Biochemist: How does an antibody grip a site where large aromatic side chains sit among glycine- and serine-rich loops and a few positive charges? That is the problem posed by this PKD domain-containing protein from Lysobacter.

The target sequence is: MKTSVLSALVLTGALALGHSPNAHAAASADFQGLCAWNAAHTQFSCNFDANRPASNPTRCPGSFVWKYQWDFDDGSTLLTGNPVVSHTFPNAQDRFVSLTAICWSGETATRLRHVCTQFGTLGCLKVNGTWN

The starting antibody Fv is: VH: EVQLQQSGVELVRAGSSVKMSCKASGYTFTDYLDNWVKQRPGQGLEWIGYNDPGDGTTAYNEKFKGKTTLTVDKSSSTAYMQLRSLTSEDSAVYFCARWIPPFLSENSYYWGQGTTLTVSS VL: DIQMTQIPSSLSASLGDRVSISCRASQDIEYSLNWYQQKPDGTIKLLIYFANKLYSGVPSRFSGSGSGTDYSLTISNLEQEDIATYFCQQMDGSSWTFGGGTKLEIK

Backbone model:
């Protein structure tokens, strides 16, 4: 069959290979964002980095990250081998951005982070022009 | 059924550059990582790096950064490796290898026949 | 870089023999190890992936085993077509290093 295997992965969503017959540390995903508002404060843009924080980078123990699958919670997604991506959101809504790391082994790991556009919210990624 | 056809033998002068090719047929070019591997006479194999034509991602063995540029031409299903500032240490057989995760396909690892490079002073 | 030490560098055996080739990594590679066959004409093929999984089309007389830092390839019932050089490769680190190779000859 000549159909792209990458298209099949996107259509089926996550690869639910929660077990490996070989024992190893589990895959994990994390990221930080560098997000900032436009001048009118009507929308914002982010650079997301799957290698941040350096103390807990996205990783596939016993393997390596084949692809990063991003869901920006605005109707758009991205499948890429690049751990750093840029995205502009269409409006000021809070977002629940997810990163799924897809390992060469077929193991996956997902991290979801709340991107906060309002003051006072704890534990979320701030739109303040700094990595967090 | 899948065939990786590499460009022919190269004899080049030290200090110059060379660009070798690897053409694929029989599968979707953009699914596979286009790897390159060096084998010097009487020595083992050395991974150089890959290009992912699906998203443009590259990765290089640190030893080969600055020496090597990996590119692709999607319209011709051809991967290229350029080596610059050639020395006798670059005389080797260079393999292209197209790899996709084995869990995705029964036929996931393909190797070309190799291109022999000889660098003369 | 993760160094791969492959032993022996050469091996001579008879048809029908069982032989084993060893590969040791400088750190735990968590089964992220492939075995390749390079025929005398230079052609290279994958035999085993993730330490112990048989690649499509490879005869079942080939098997892989090991964990942590120590891995092996076993060829049972050795055949004439198995004359080749065998390489291990780790794919756990940022640079996917190979072992030095084992040249197998049939006496």
């Amino acid at each position: 069959m000549k159909t792209s295997v990458l298209s099949a992965l996107v259509l089926t969503g996550a690869l639910a290979l929660g077990h490996s017959p070989n024992a190893h540390a589990a895959a994990s995903a994390d990221f930080q964002g560098l997000c900032a508002w436009n001048a009118a404060h009507t929308q914002f843009s982010c650079n997301f980095d799957a290698n941040r924080p350096a103390s807990n980078p996205t990783r596939c123990p016993g393997s390596f990250v084949w692809k990063y699958q991003w869901d920006f919670d605005d109707g758009s997604t991205l499948l890429t081998g690049n751990p750093v991506v840029s995205h502009t959101f269409p409006n000021a809504q809070d977002r629940f951005v997810s990163l799924t790391a897809i390992c060469w082994s077929g193991e996956t790991a997902t991290r979801l982070r709340h991107v906060c556009t309002q003051f006072g919210t704890l534990g979320c990624l701030k739109v303040n022009g700094t990595w967090n | 059924e899948v065939q990786l056809q590499q460009s022919g033998v190269e004899l080049v002068r030290a200090g110059s550059s060379v660009k070798m090719s690897c053409k694929a047929s029989g599968y979707t070019f953009t699914d596979y990582l286009d790897n390159w591997v060096k084998q010097r006479p009487g020595q083992g194999l050395e991974w150089i790096g890959y290009n992912d034509p699906g998203d443009g991602t590259t990765a290089y063995n640190e030893k080969f950064k600055g020496k090597t540029t990996l590119t692709v031409d999607k319209s011709s299903s051809t991967a290229y490796m350029q080596l610059r500032s050639l020395t006798s240490e670059d005389s080797a057989v260079y393999f292209c290898a197209r790899w996709i995760p084995p869990f995705l396909s029964e036929n996931s690892y393909y190797w070309g026949q190799g291109t022999t490079l000889t660098v003369s002073s | 870089d993760i160094q791969m030490t492959q032993i022996p560098s050469s091996l001579s055996a008879s048809l029908g023999d069982r032989v084993s080739i060893s590969c040791r990594a400088s750190q735990d590679i968590e089964y992220s190890l492939n075995w390749y066959q390079q025929k005398p004409d230079g052609t290279i093929k994958l035999l085993i992936y993730f330490a112990n999984k048989l690649y499509s089309g490879v005869p079942s007389r080939f098997s892989g085993s090991g964990s942590g830092t120590d891995y092996s390839l076993t060829i049972s019932n050795l055949e004439q077509e198995d004359i080749a050089t065998y390489f291990c490769q780790q794919m756990d680190g940022s640079s996917w290093t190979f072992g030095g190779g084992t040249k197998l000859e049939i006496k």

Structural biologist: Every structure and outcome here is computed, with nothing measured in an assay. Numbering runs sequentially along each chain. Antibody residues are marked heavy or light, and the rest are the target's.

At the start, heavy CDR3 gathers around target W104 and W66, while light M91 and light W96 lie against F64. Heavy D52 and heavy D55 form salt bridges with K67.

Biochemist: What does heavy F103->T do?

Structural biologist: Predicted affinity falls. In heavy CDR3, the phenylalanine rests against target W104, S105 and G106, whereas threonine only grazes them and G18. Heavy D55 also loses its salt bridge, and heavy I100 leaves V5. Threonine is probably too small to cover this surface.

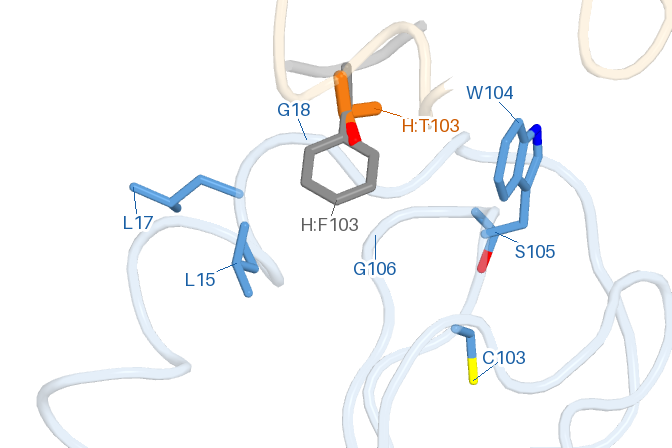
Heavy F103->T near target W104, S105 and G106, with the old side chain gray, the new one orange and target residues blue. Here and below, any dashes link polar atoms that lie close in one sampled model; the text counts only contacts that most of the models share.

Biochemist: And heavy F103->Q?

Structural biologist: This mutant ranks worse than the parent, which is still the starting design. Glutamine hydrogen-bonds to the backbone of target W104 and S105, but that apparently cannot replace the ring's packing.

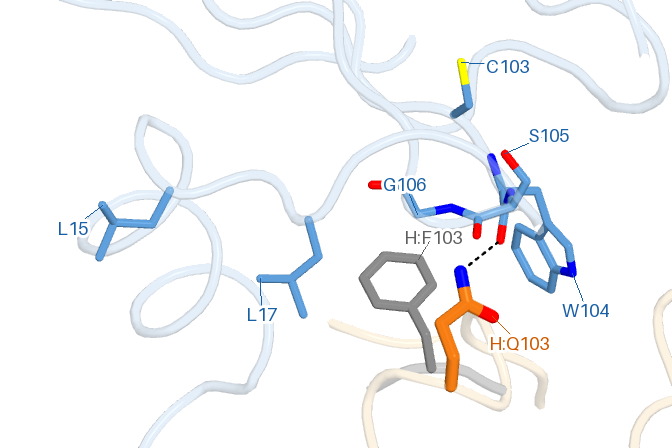
Heavy F103->Q beside target W104, S105 and G106.

Biochemist: What about its neighbour, heavy P102->N?

Structural biologist: It comes out far behind in the prediction. The proline lies against target W104, and the mutant cannot be placed reliably, so its contacts are unknown. Proline restricts the backbone and may hold the loop in shape.

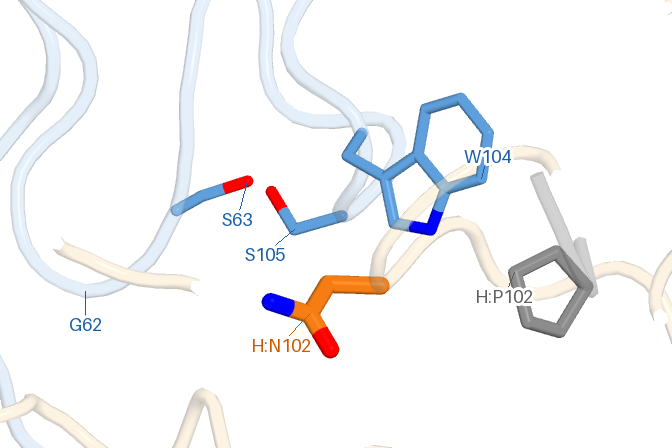
Heavy P102->N, overlaid on the parent's pose, with target G62, S63, W104 and S105.

Biochemist: How does heavy D31->R + heavy D52->N fare?

Structural biologist: Predicted affinity is far lower. In the parent, heavy D31 in CDR1 hydrogen-bonds to target S4 and the V5 backbone, and heavy D52 in CDR2 pairs with K67. The mutant has no dependable placement. Reversing one charge or removing the other could be responsible, but the pair cannot tell us which.

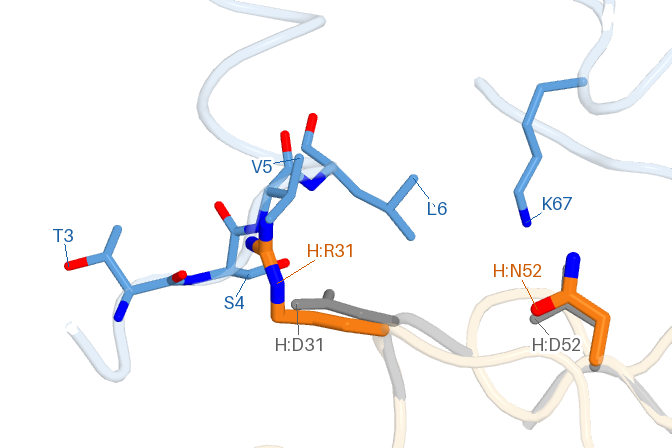
Heavy D31->R + heavy D52->N, overlaid on the parent's pose, with target S4, V5 and K67.

Biochemist: What happens with heavy T57->Y?

Structural biologist: Predicted affinity rises, and this mutant becomes the parent. The threonine in heavy CDR2 touches target G81 and hydrogen-bonds to the N82 backbone. Tyrosine gives up that bond and lies along G81, N82 and P83. A broad ring plausibly suits this loop, enough to offset the accompanying loss of the salt bridge from heavy D55 to K67.

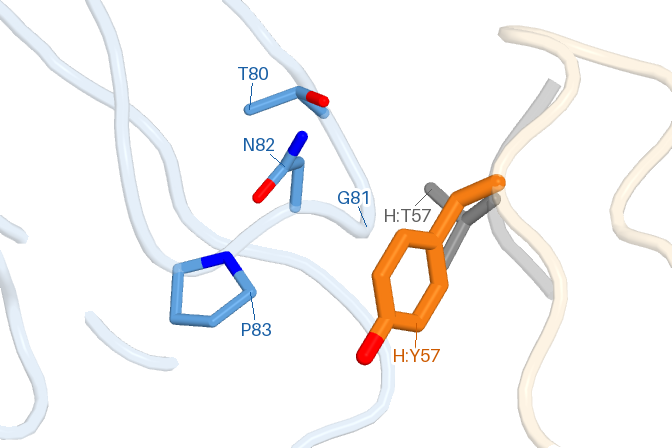
Heavy T57->Y alongside target G81, N82 and P83.

Biochemist: And heavy Y32->H + heavy W99->Y?

Structural biologist: The pair outperforms the parent in silico, so both edits carry forward. Heavy position 32 has no steady target contact before or after, and either ring at heavy 99 meets W104. Elsewhere, heavy D31 gains contact with W66, heavy L33 with F64, and light E30 forms a backbone hydrogen bond with G62. Light S32 lets go of G62, and light N52 of N22. The interface may settle into a closer fit, though neither edit can take the credit alone.

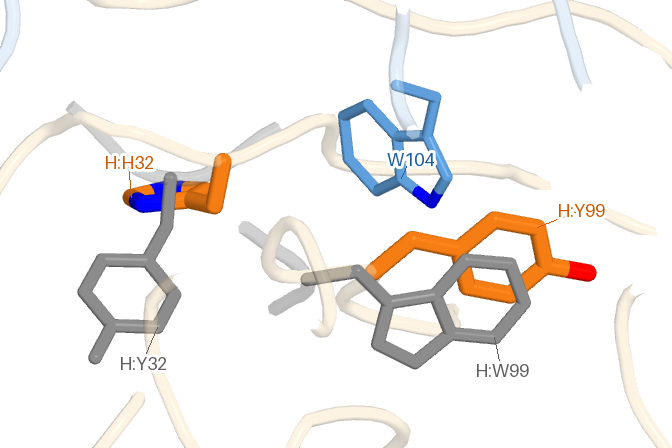
Heavy Y32->H + heavy W99->Y with target W104.

Biochemist: What does heavy F103->Q do in this parent?

Structural biologist: Predicted affinity falls sharply. Here the phenylalanine reaches target W66 as well as W104, S105 and G106, while glutamine offers a hydrogen bond to the W104 backbone. Heavy D31 also leaves S4 and V5, and new contacts, including heavy D52 with W66, do not compensate. The ring's wider reach in this parent may explain the larger penalty.

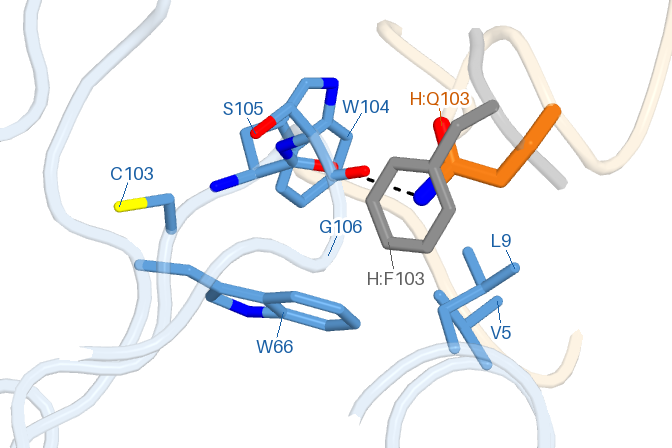
Heavy F103->Q among target W66, W104, S105 and G106.

Biochemist: How about light M91->L?

Structural biologist: It ranks about the same, and the parent stays. Both side chains reach from light CDR3 to target F64, suggesting that either aliphatic shape serves. Light N52 regains its bond to N22, while light S32 loses touch with S63.

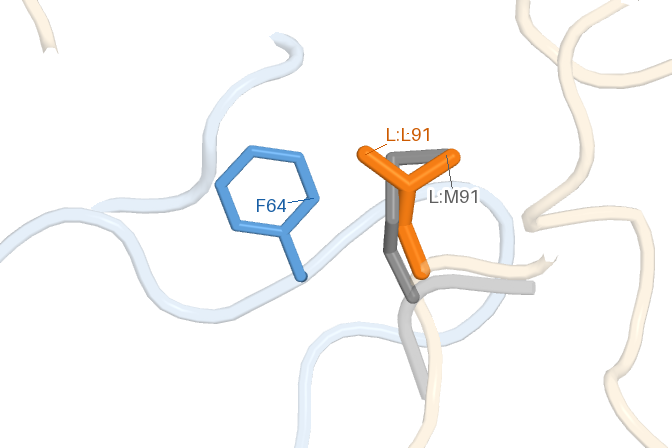
Light M91->L next to target F64.

Biochemist: And light E30->Y + light M91->L?

Structural biologist: Predicted affinity is essentially unchanged, so neither edit is kept. In light CDR1, tyrosine trades the glutamate's hydrogen bond to the target A25 backbone for packing against R59. The P61 contact and backbone bond to G62 persist, and the leucine still meets F64. The gains and losses seem to balance.

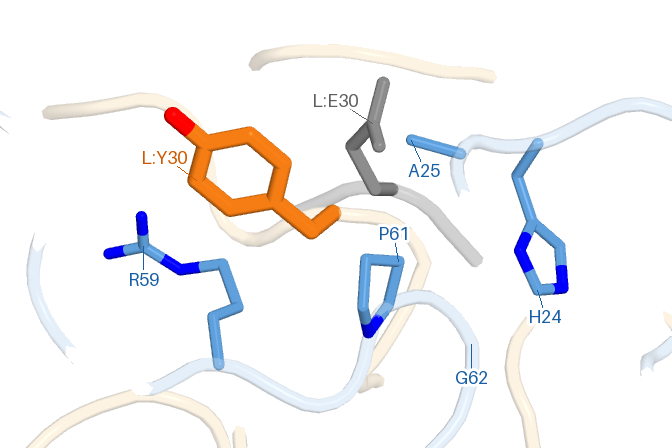
Light E30->Y with target A25, R59, P61 and G62.

Biochemist: What comes of heavy P102->G?

Structural biologist: It underperforms badly in silico. The proline's contact with target W104 disappears, and glycine makes no lasting contact of its own. Heavy D31 also loses S4 and V5. Together with the asparagine mutant, this suggests a need for proline's compact ring, its rigidity, or both.

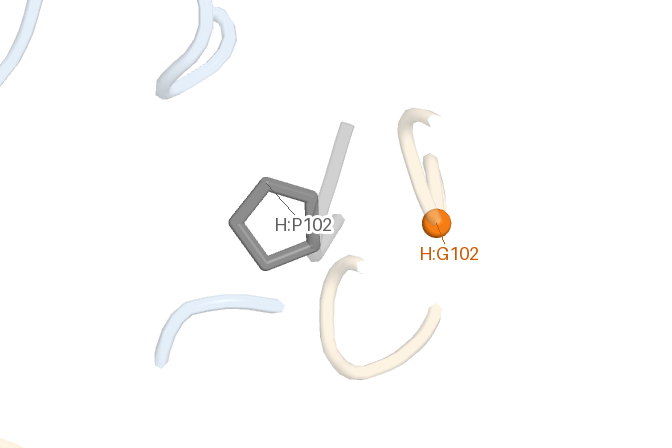
Heavy P102->G, with the parent overlaid on the new pose and no target residue near enough to draw.

Biochemist: What about heavy F103->Q + light S95->P?

Structural biologist: That ranks far worse. Glutamine again replaces aromatic packing with hydrogen bonds to the target W104 and S105 backbone, and heavy D31 loses W66. Light position 95 makes no steady contact as either residue. Since the glutamine edit alone is very costly in this parent, it is the likely cause.

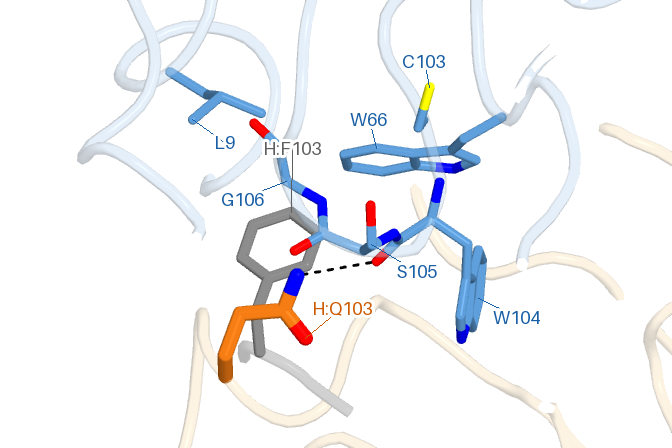
Heavy F103->Q near target W66, W104, S105 and G106.

Biochemist: And heavy I100->T + light F50->I?

Structural biologist: This mutant comes out behind in the prediction. Heavy position 100 only brushes target W104 either way. Light F50 in CDR2 lies against S63, W104 and S105, whereas isoleucine meets G62 instead. Losing that ring beside W104 is a plausible explanation, although the edits are not separated.

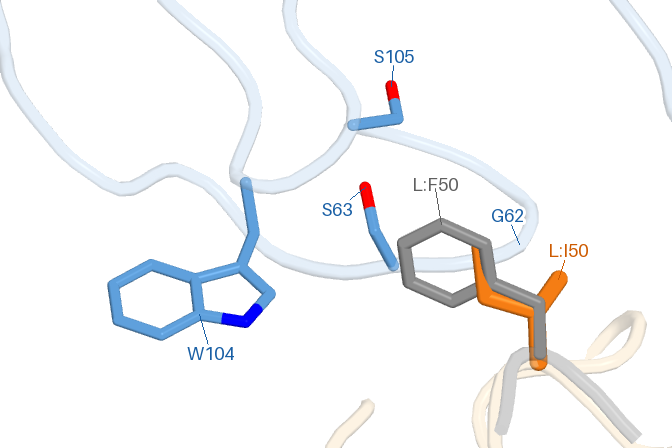
Light F50->I with target G62, S63, W104 and S105.

Biochemist: How does heavy D31->Q fare?

Structural biologist: Predicted affinity holds about level, and the aspartate stays. Glutamine keeps contact with target W66 but drops the hydrogen bonds to S4 and the backbone of V5 and L6. Heavy L104 leaves V5 too. These bonds therefore look dispensable, so their loss probably does not explain the earlier large falls.

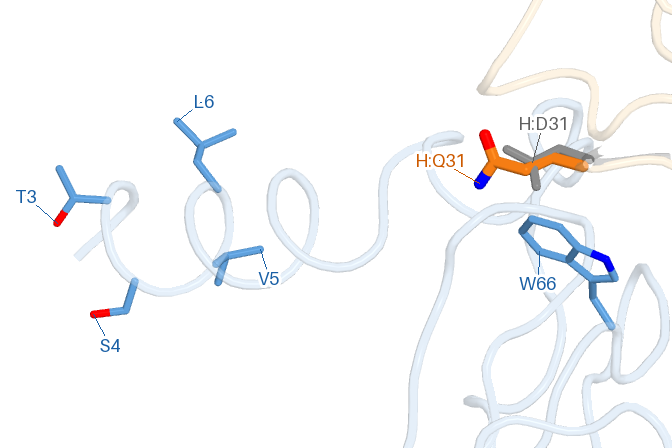
Heavy D31->Q near target S4, V5, L6 and W66.

Biochemist: What happens with heavy Y57->F + heavy F103->Y?

Structural biologist: Predicted affinity is much lower. Heavy F57 keeps the contacts with target G81, N82 and P83. Heavy Y103 retains W104, S105 and G106, adds L17 and hydrogen-bonds to the G106 backbone, but loses W66. The neighbours rearrange too: heavy P102 leaves W104, while heavy L33 and heavy I100 reach W66. The added hydroxyl may displace the loop, though an effect of removing the other hydroxyl cannot be excluded.

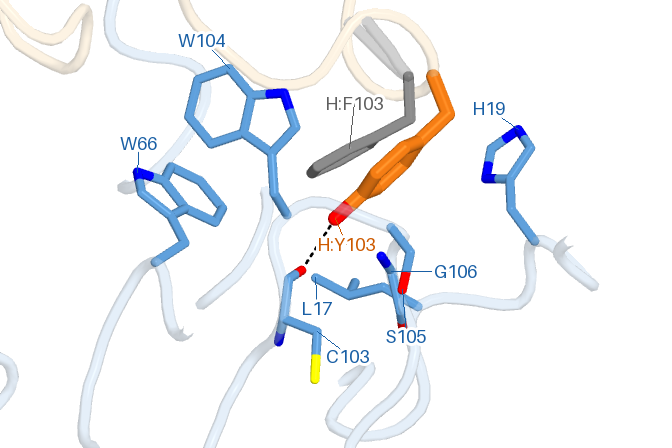
Heavy F103->Y among target L17, W66, W104, S105 and G106.

Biochemist: And heavy P102->I + light I29->Q?

Structural biologist: It ranks far worse. In the parent, heavy P102 touches target W104, and light I29 has no steady target contact. The mutant's placement is too uncertain to read contacts from. The result fits the other proline replacements, although the light edit could also disturb its own loop.

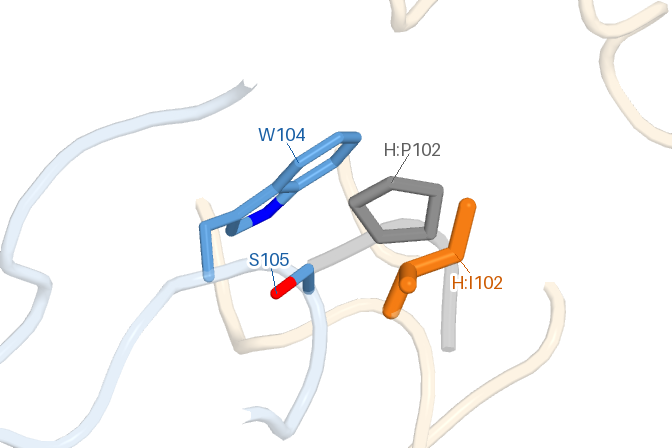
Heavy P102->I with target W104 and S105.

Biochemist: What about light E30->Y + light Y31->S?

Structural biologist: It comes out ahead in the prediction, and both edits are kept. Light Y30 gives up the bond to target A25, lies against R59 and P61, and preserves the backbone bond to G62. Light Y31 rests on A23 and H24, while its serine replacement only skims G62. The same tyrosine edit brings no gain alongside light M91->L, so the smaller neighbour may matter, alone or in combination. The contacts do not make the reason clear.

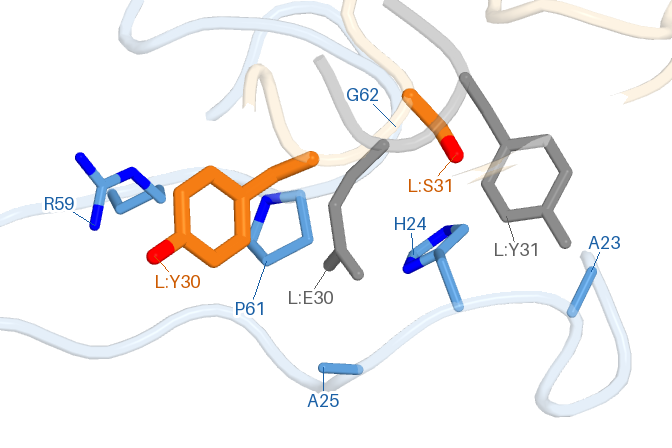
Light E30->Y + light Y31->S with target A23, H24, R59, P61 and G62.

Biochemist: Which design is best overall?

Structural biologist: That mutant, whose predicted affinity is far higher than the starting design's. It carries heavy Y32->H + heavy T57->Y + heavy W99->Y + light E30->Y + light Y31->S, and its interface is modelled with confidence.

Its sequence is: VH: EVQLQQSGVELVRAGSSVKMSCKASGYTFTDHLDNWVKQRPGQGLEWIGYNDPGDGYTAYNEKFKGKTTLTVDKSSSTAYMQLRSLTSEDSAVYFCARYIPPFLSENSYYWGQGTTLTVSS VL: DIQMTQIPSSLSASLGDRVSISCRASQDIYSSLNWYQQKPDGTIKLLIYFANKLYSGVPSRFSGSGSGTDYSLTISNLEQEDIATYFCQQMDGSSWTFGGGTKLEIK

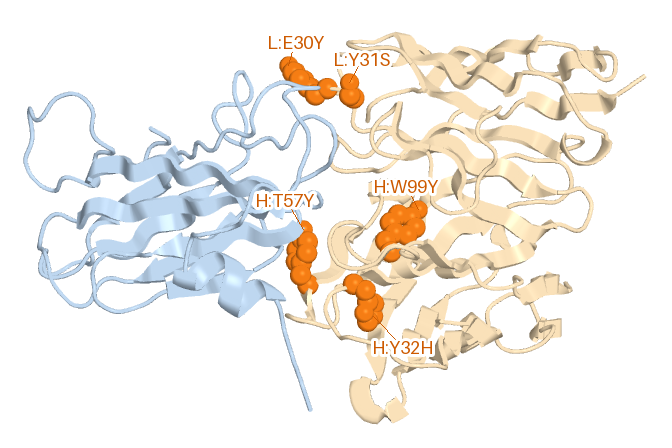
The whole final complex, with the target pale blue, the binder pale orange and side chains that differ from the start as orange spheres.

Biochemist: So what does this target want from a binder?

Structural biologist: The predictions favor rings around target W104 and W66. Phenylalanine at heavy 103 and proline at heavy 102 have the clearest support, with heavy Y99, heavy P101 and light F50 completing the cluster. They also favor tyrosine at heavy 57 against the G81 loop, and light Y30 by R59 and P61, paired with a small light S31.

Target F64 accepts methionine or leucine at light 91, and heavy 31 can be aspartate or glutamine. In the final model, heavy D52 and heavy D55 pair with K67, and light D92 with R59, though no mutant isolates those charges. The predictions argue against replacing heavy P102, against trading heavy F103 for a polar side chain even when it offers hydrogen bonds, and, more tentatively, against adding a hydroxyl to that ring or removing the ring of light F50.